Designing a nanobody against DNA damage-inducible protein I

The target was DNA damage-inducible protein I, with this sequence: MFVELIYDKRNFAGLPGARETILNELTKRMQRIFPEAEVRVKPMMTLPAINTDASKHEKELISRTVQEMFEEADMWLTEE

The starting nanobody, numbered sequentially along its chain, was: DVQLVESGGGLVQAGGSLRLSCAASGFLLRLSRMYWGRQAPGKGREWVSDIFEVFGRIYYASSVKGRFTISRDNAKNTLYLQMNNLKPEDTALYYCVKRSRRHGYEYDVWGQGTQVTVSS

All structures and binding effects described here were computed, and none was measured.

When introduced into CDR2 of the starting binder, V54P greatly impaired predicted binding. The valine had rested against the target's N11, F12 and F70, and with proline the binder could not be placed reliably. Proline restricts the backbone, so it may have distorted the loop. The starting sequence remained the working design.

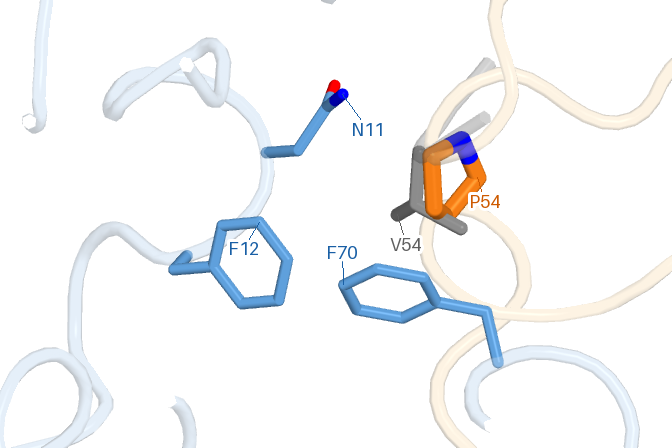
V54P is shown near target N11, F12 and F70, with the old side chain gray, the new one orange and target residues blue. Each close-up shows one of several predicted models, with close polar atoms joined by dashes; a bond that most other predictions lack is treated as absent in the text.

Together, L31I in CDR1, F55L in CDR2 and R99Y in CDR3 increased the binder's predicted affinity. Y99 lay against target E71, whereas the arginine had lacked a stable partner. I31 kept target F12 and L77 but ceded L15 to binder L28, and L55 kept target Q67 but left V66. Binder S100 gained a hydrogen bond to target D74, while R101 lost its salt bridge to E71. No mutation could be credited alone, and all three entered the working design.

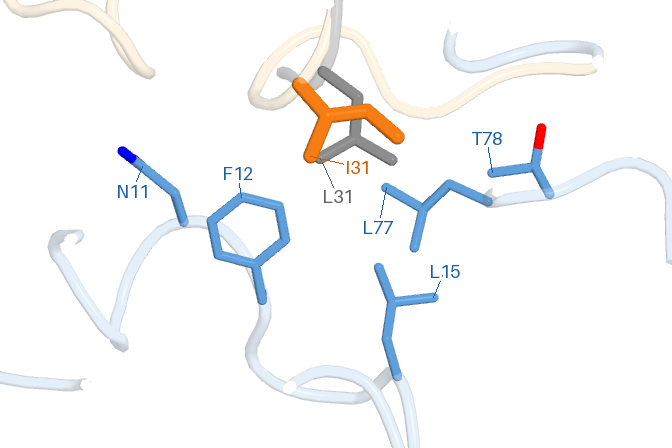
L31I is shown with target N11, F12, L15, L77 and T78.

Carrying R30S in CDR1, V54P in CDR2 and H103Y in CDR3, the next candidate formed a much weaker modelled interaction than the working design. S30 lost the hydrogen bond to target A13, and P54 touched only F70. Binder positions 103 and 104 also lost their backbone hydrogen bonds to target E72, so the losses spanned all three loops.

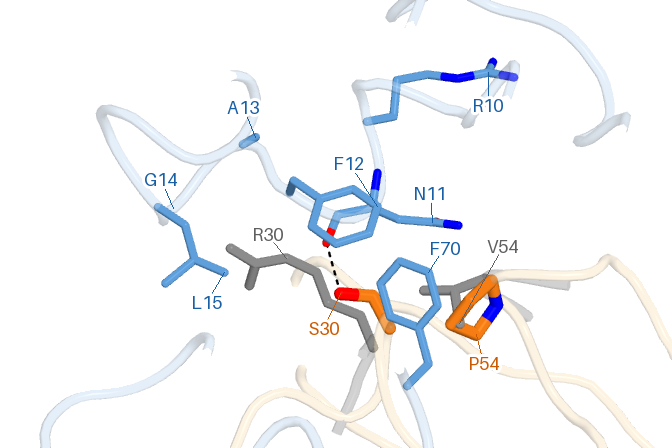
R30S and V54P are shown with target R10 through L15 and F70.

In terms of predicted binding, V54P alone was a step backward from the working design. Proline still met the target's F12 and F70 but left N11. The backbone of binder E53 picked up a hydrogen bond to N11, apparently without making up the difference.

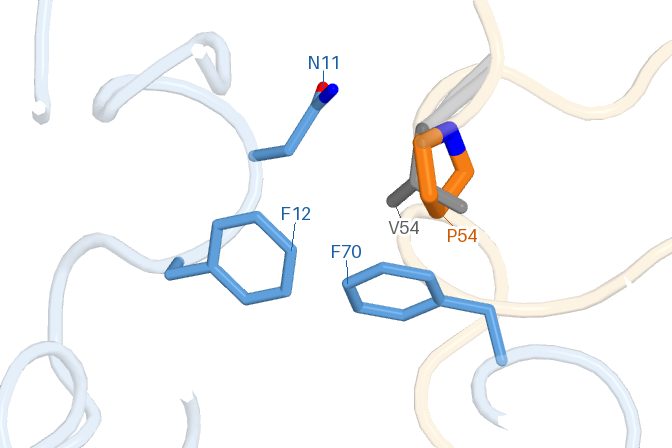
V54P is shown with target N11, F12 and F70.

Introduced together, L28Y in CDR1, R57Q in CDR2 and K98Y in CDR3 impaired predicted binding. Y28 gave up target L15 and only grazed L77, while Q57 preserved the hydrogen bond to Q67. At binder position 98, a salt bridge to target D74 became a hydrogen bond. Either the lost hydrophobic contact or the lost charge pairing could have been responsible.

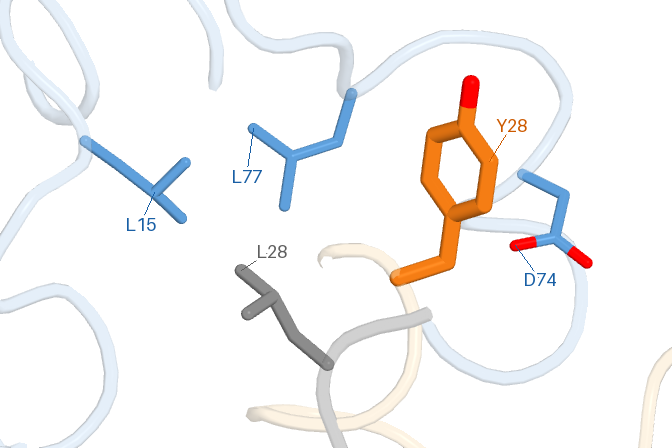
L28Y is shown with target L15, D74 and L77.

Within CDR2, V54W, G56L and R57H sharply decreased computed affinity. The tryptophan left target N11 and reached L5, Y7 and P48 while keeping F12 and F70, and L56 met target L47. H57, however, lost the hydrogen bond to Q67. Wider hydrophobic contact was not enough, perhaps because the added bulk strained the loop.

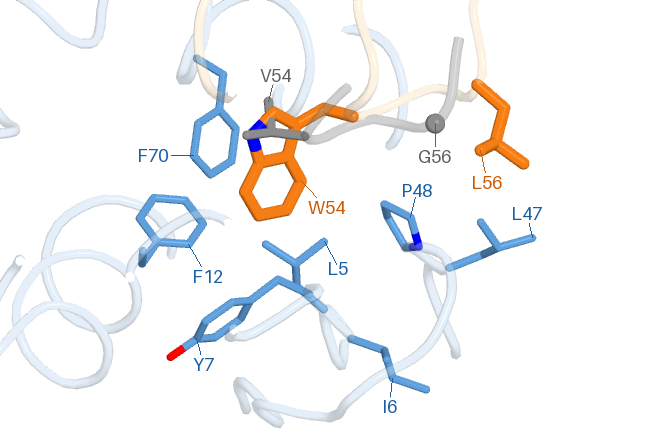
V54W and G56L are shown with target L5, Y7, F12, L47, P48 and F70.

With E53P and V54P in CDR2 and E106P in CDR3, the binder formed a stronger predicted interaction, and this candidate became the working design. E53 had only brushed target N11 and P48, whereas P53 made a backbone hydrogen bond to N11. P54 sat against the target's F12 and F70, and position 106 had no lasting contact before or after. Since V54P alone had hurt, the adjacent prolines plausibly set a favorable loop shape together, although an indirect contribution from P106 could not be excluded.

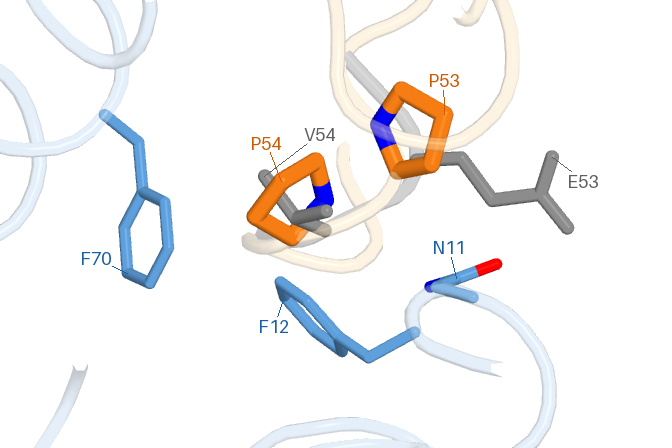
V54P and E53P are shown with target N11, F12 and F70.

For predicted binding, G104A in CDR3 was a large step backward. The glycine's backbone hydrogen bond to target E72 disappeared, and binder P54 also lost target F12. Glycine permits backbone angles that alanine disfavors, and this loop may have needed them.

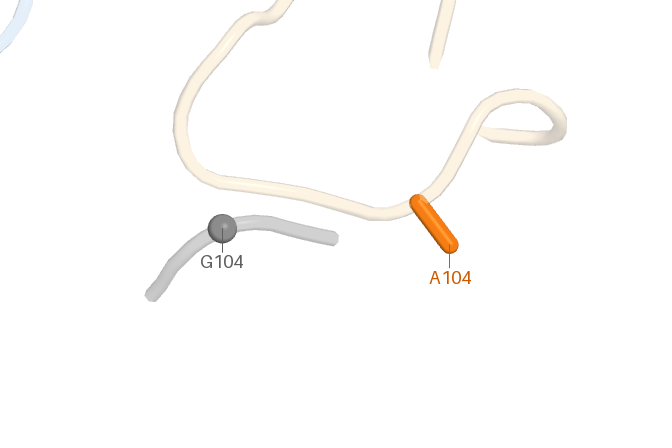
G104A is shown with the old binder laid onto the new pose.

Placed in CDR3 by itself, H103Y had essentially no effect on predicted binding and was not kept. Tyrosine, like histidine, leaned on target M75 and hydrogen-bonded to E72 through its backbone, so either ring seemed adequate.

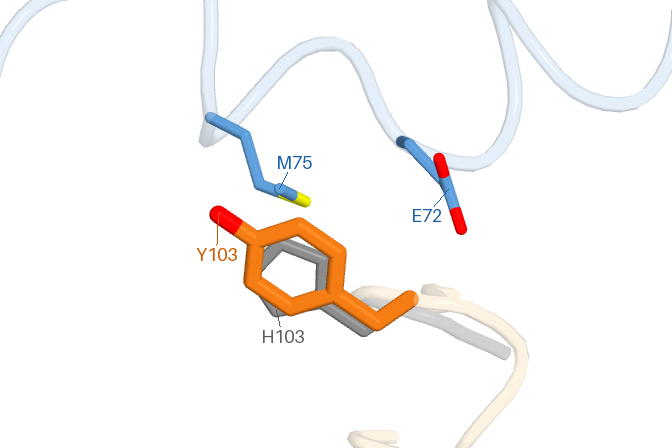
H103Y is shown with target E72 and M75.

The mutations R30Y, P53Y and R102Y, one in each CDR, greatly decreased expected affinity. The original residues had engaged target N11, A13 and M75. No dependable bound arrangement emerged with the tyrosines, so contacts could not identify the cause.

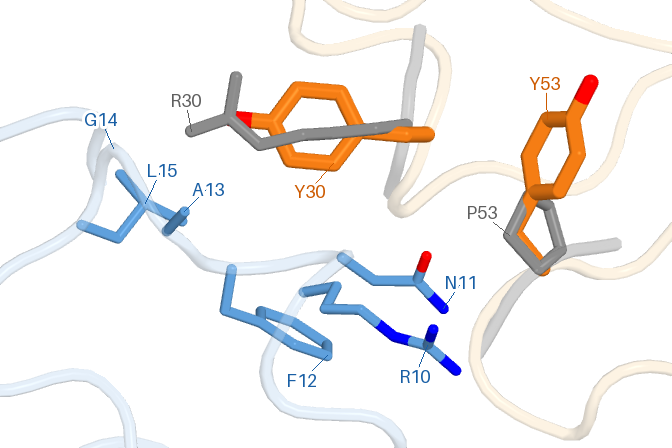
R30Y and P53Y are shown with target R10 through L15.

Carrying the CDR2 reversion P54V, the binder formed a far weaker modelled interaction. Valine kept target F70 but traded F12 for L5. Binder P53 lost its hydrogen bond to target N11, and F52 shifted from F70 and E71 to Q67. Valine had been preferred beside E53, so the choice at position 54 appeared to depend on its neighbor.

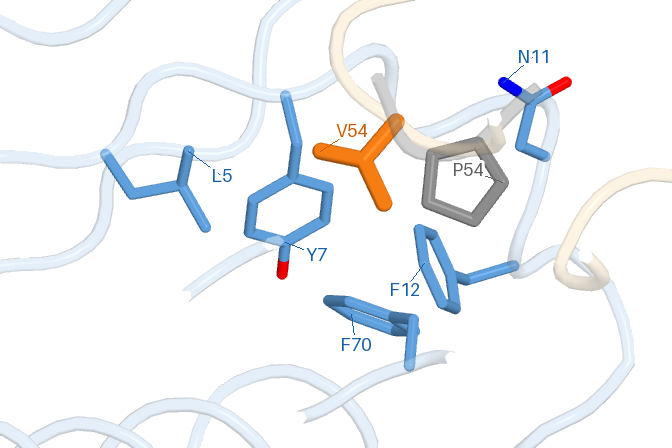
P54V is shown with target L5, Y7, N11, F12 and F70.

In predicted binding, R30T, R57T and R102N, again one per CDR, were neither a clear gain nor a loss, and the working design stood. T30 held the target's N11 backbone but not A13, T57 lost Q67, and N102 still touched M75. Binder I31 gained target L15 as H103 left M75. These arginines seemed replaceable, though gains and losses may have cancelled.

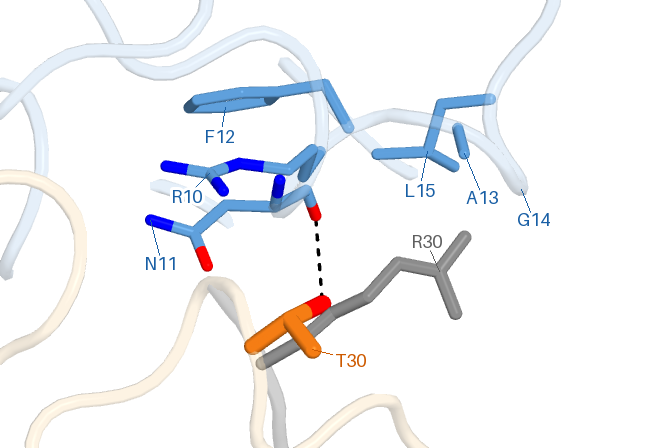
R30T is shown with target R10 through L15.

When introduced together, F52E and P54V in CDR2 and Y99H in CDR3 severely impaired predicted binding. E52 touched target Q67 instead of F70 and E71, V54 lost F12, and P53 lost its bond to N11, while H99 stayed against E71. A carboxylate was probably a poor substitute for a ring beside F70, but P54V alone had already been very costly.

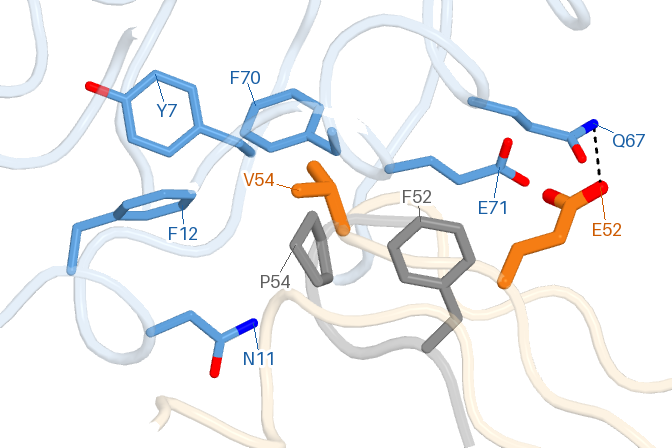
P54V and F52E are shown with target Y7, N11, F12, Q67, F70 and E71.

Within the binder, R30N and I31L in CDR1 with P54E in CDR2 steeply decreased computed affinity. The old residues had engaged target N11, F12, A13, F70 and L77, but this candidate had no trustworthy placement. Putting a charge against the target's phenylalanines was one possible cause.

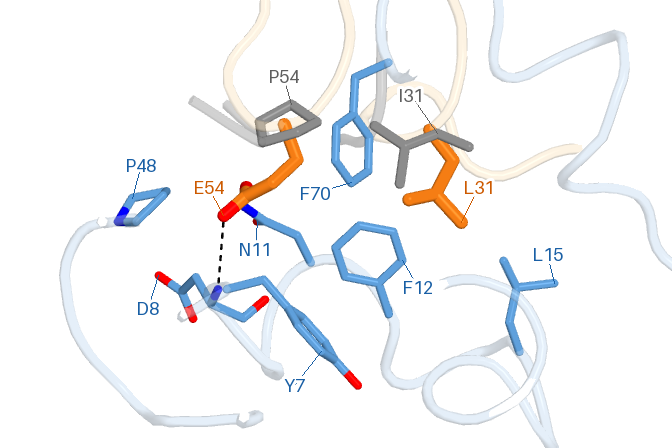
P54E and I31L are shown with target Y7, D8, N11, F12, L15, P48 and F70.

Carrying only R30S in CDR1, the next candidate formed a stronger predicted interaction and became the working design. Serine stayed against target N11 and hydrogen-bonded to its backbone, although the bond to A13 was lost. Binder I31 gained target L15, suggesting that the smaller neighbor let it settle onto the hydrophobic surface. Other mutations had probably masked this benefit earlier.

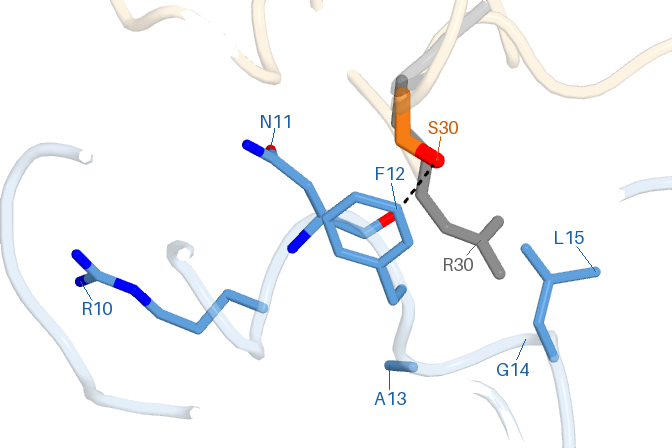
R30S is shown with target R10 through L15.

In terms of modelled binding, S30G in CDR1 with K98R and Y99V in CDR3 was a major setback. G30 lost the hydrogen bond to target N11, and binder I31 moved off L15 and L77 toward F70. R98 kept the salt bridge to target D74, and V99 still touched E71. The contacts pointed toward CDR1, though the glycine was not tested alone.

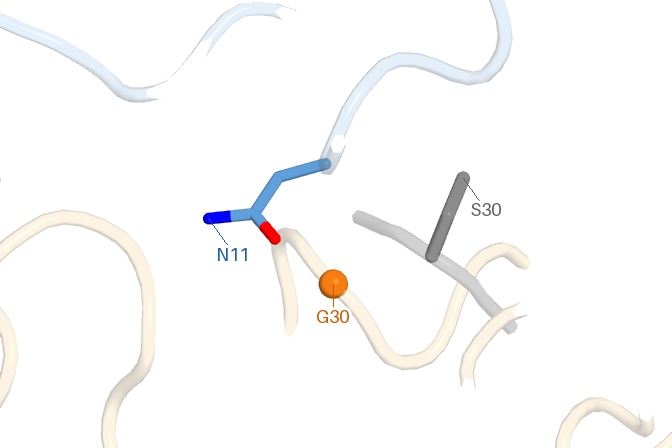
S30G is shown with target N11.

Introduced into CDR3, R102F impaired predicted binding. Both arginine and phenylalanine lay against target M75, so the contacts did not explain the decline.

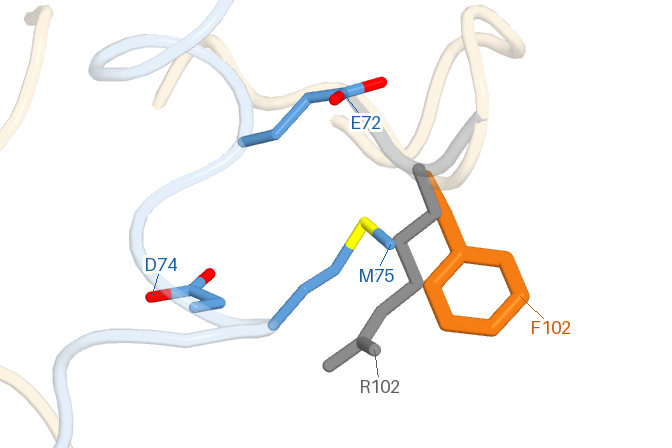
R102F is shown with target E72, D74 and M75.

Within CDR2, P53H greatly decreased expected affinity. Histidine lost the backbone hydrogen bond to target N11 and scarcely reached that residue. Binder P54 lost target F12, and F52 and R101 no longer nestled against E71, consistent with P53 having organized the interface around it.

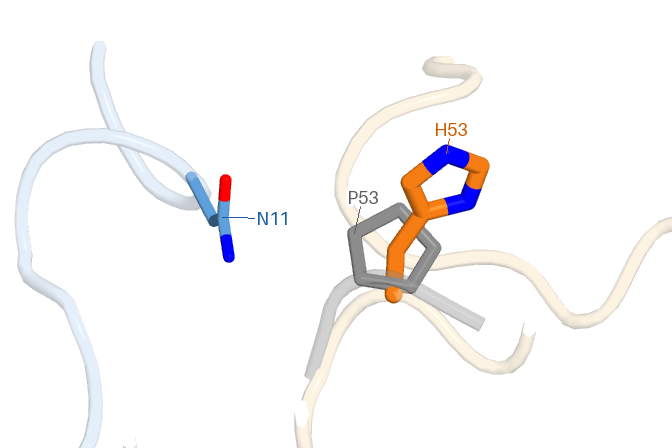
P53H is shown with target N11.

The best design overall carried R30S, L31I, E53P, V54P, F55L, R99Y and E106P. It was predicted to bind far better than the starting nanobody, with a confidently modelled interface.

Its sequence was: DVQLVESGGGLVQAGGSLRLSCAASGFLLSISRMYWGRQAPGKGREWVSDIFPPLGRIYYASSVKGRFTISRDNAKNTLYLQMNNLKPEDTALYYCVKYSRRHGYPYDVWGQGTQVTVSS

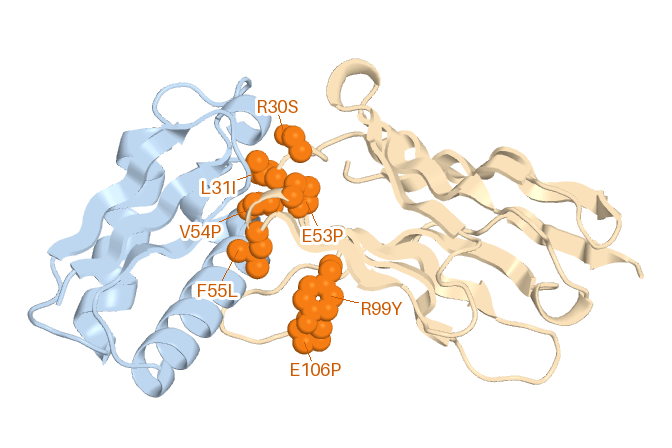
The final complex is shown with the target pale blue, the binder pale orange and side chains that differ from the start as orange spheres.

So what did this target want? Around its N11, F12 and F70, the predictions favored a compact, nonpolar CDR2 tip, with binder F52 followed by prolines at both 53 and 54. In CDR1 they favored a small hydrogen-bonding serine at 30 for the target's N11 backbone, with aliphatic residues at 28 and 31 covering F12, L15 and L77.

Along the target's acidic helix, the favored design paired binder R33 with E71 and K98 with D74, laid Y99 against E71, and bonded to E72 through the backbone at 103 and 104. Position 103 accepted histidine or tyrosine, while 104 strongly preferred glycine to alanine. The predictions argued against breaking the proline pair or placing phenylalanine at 102. Less certainly, because those mutations came in groups, they also disfavored acidic residues at 52 or 54, extra bulk at the CDR2 tip, and glycine at 30.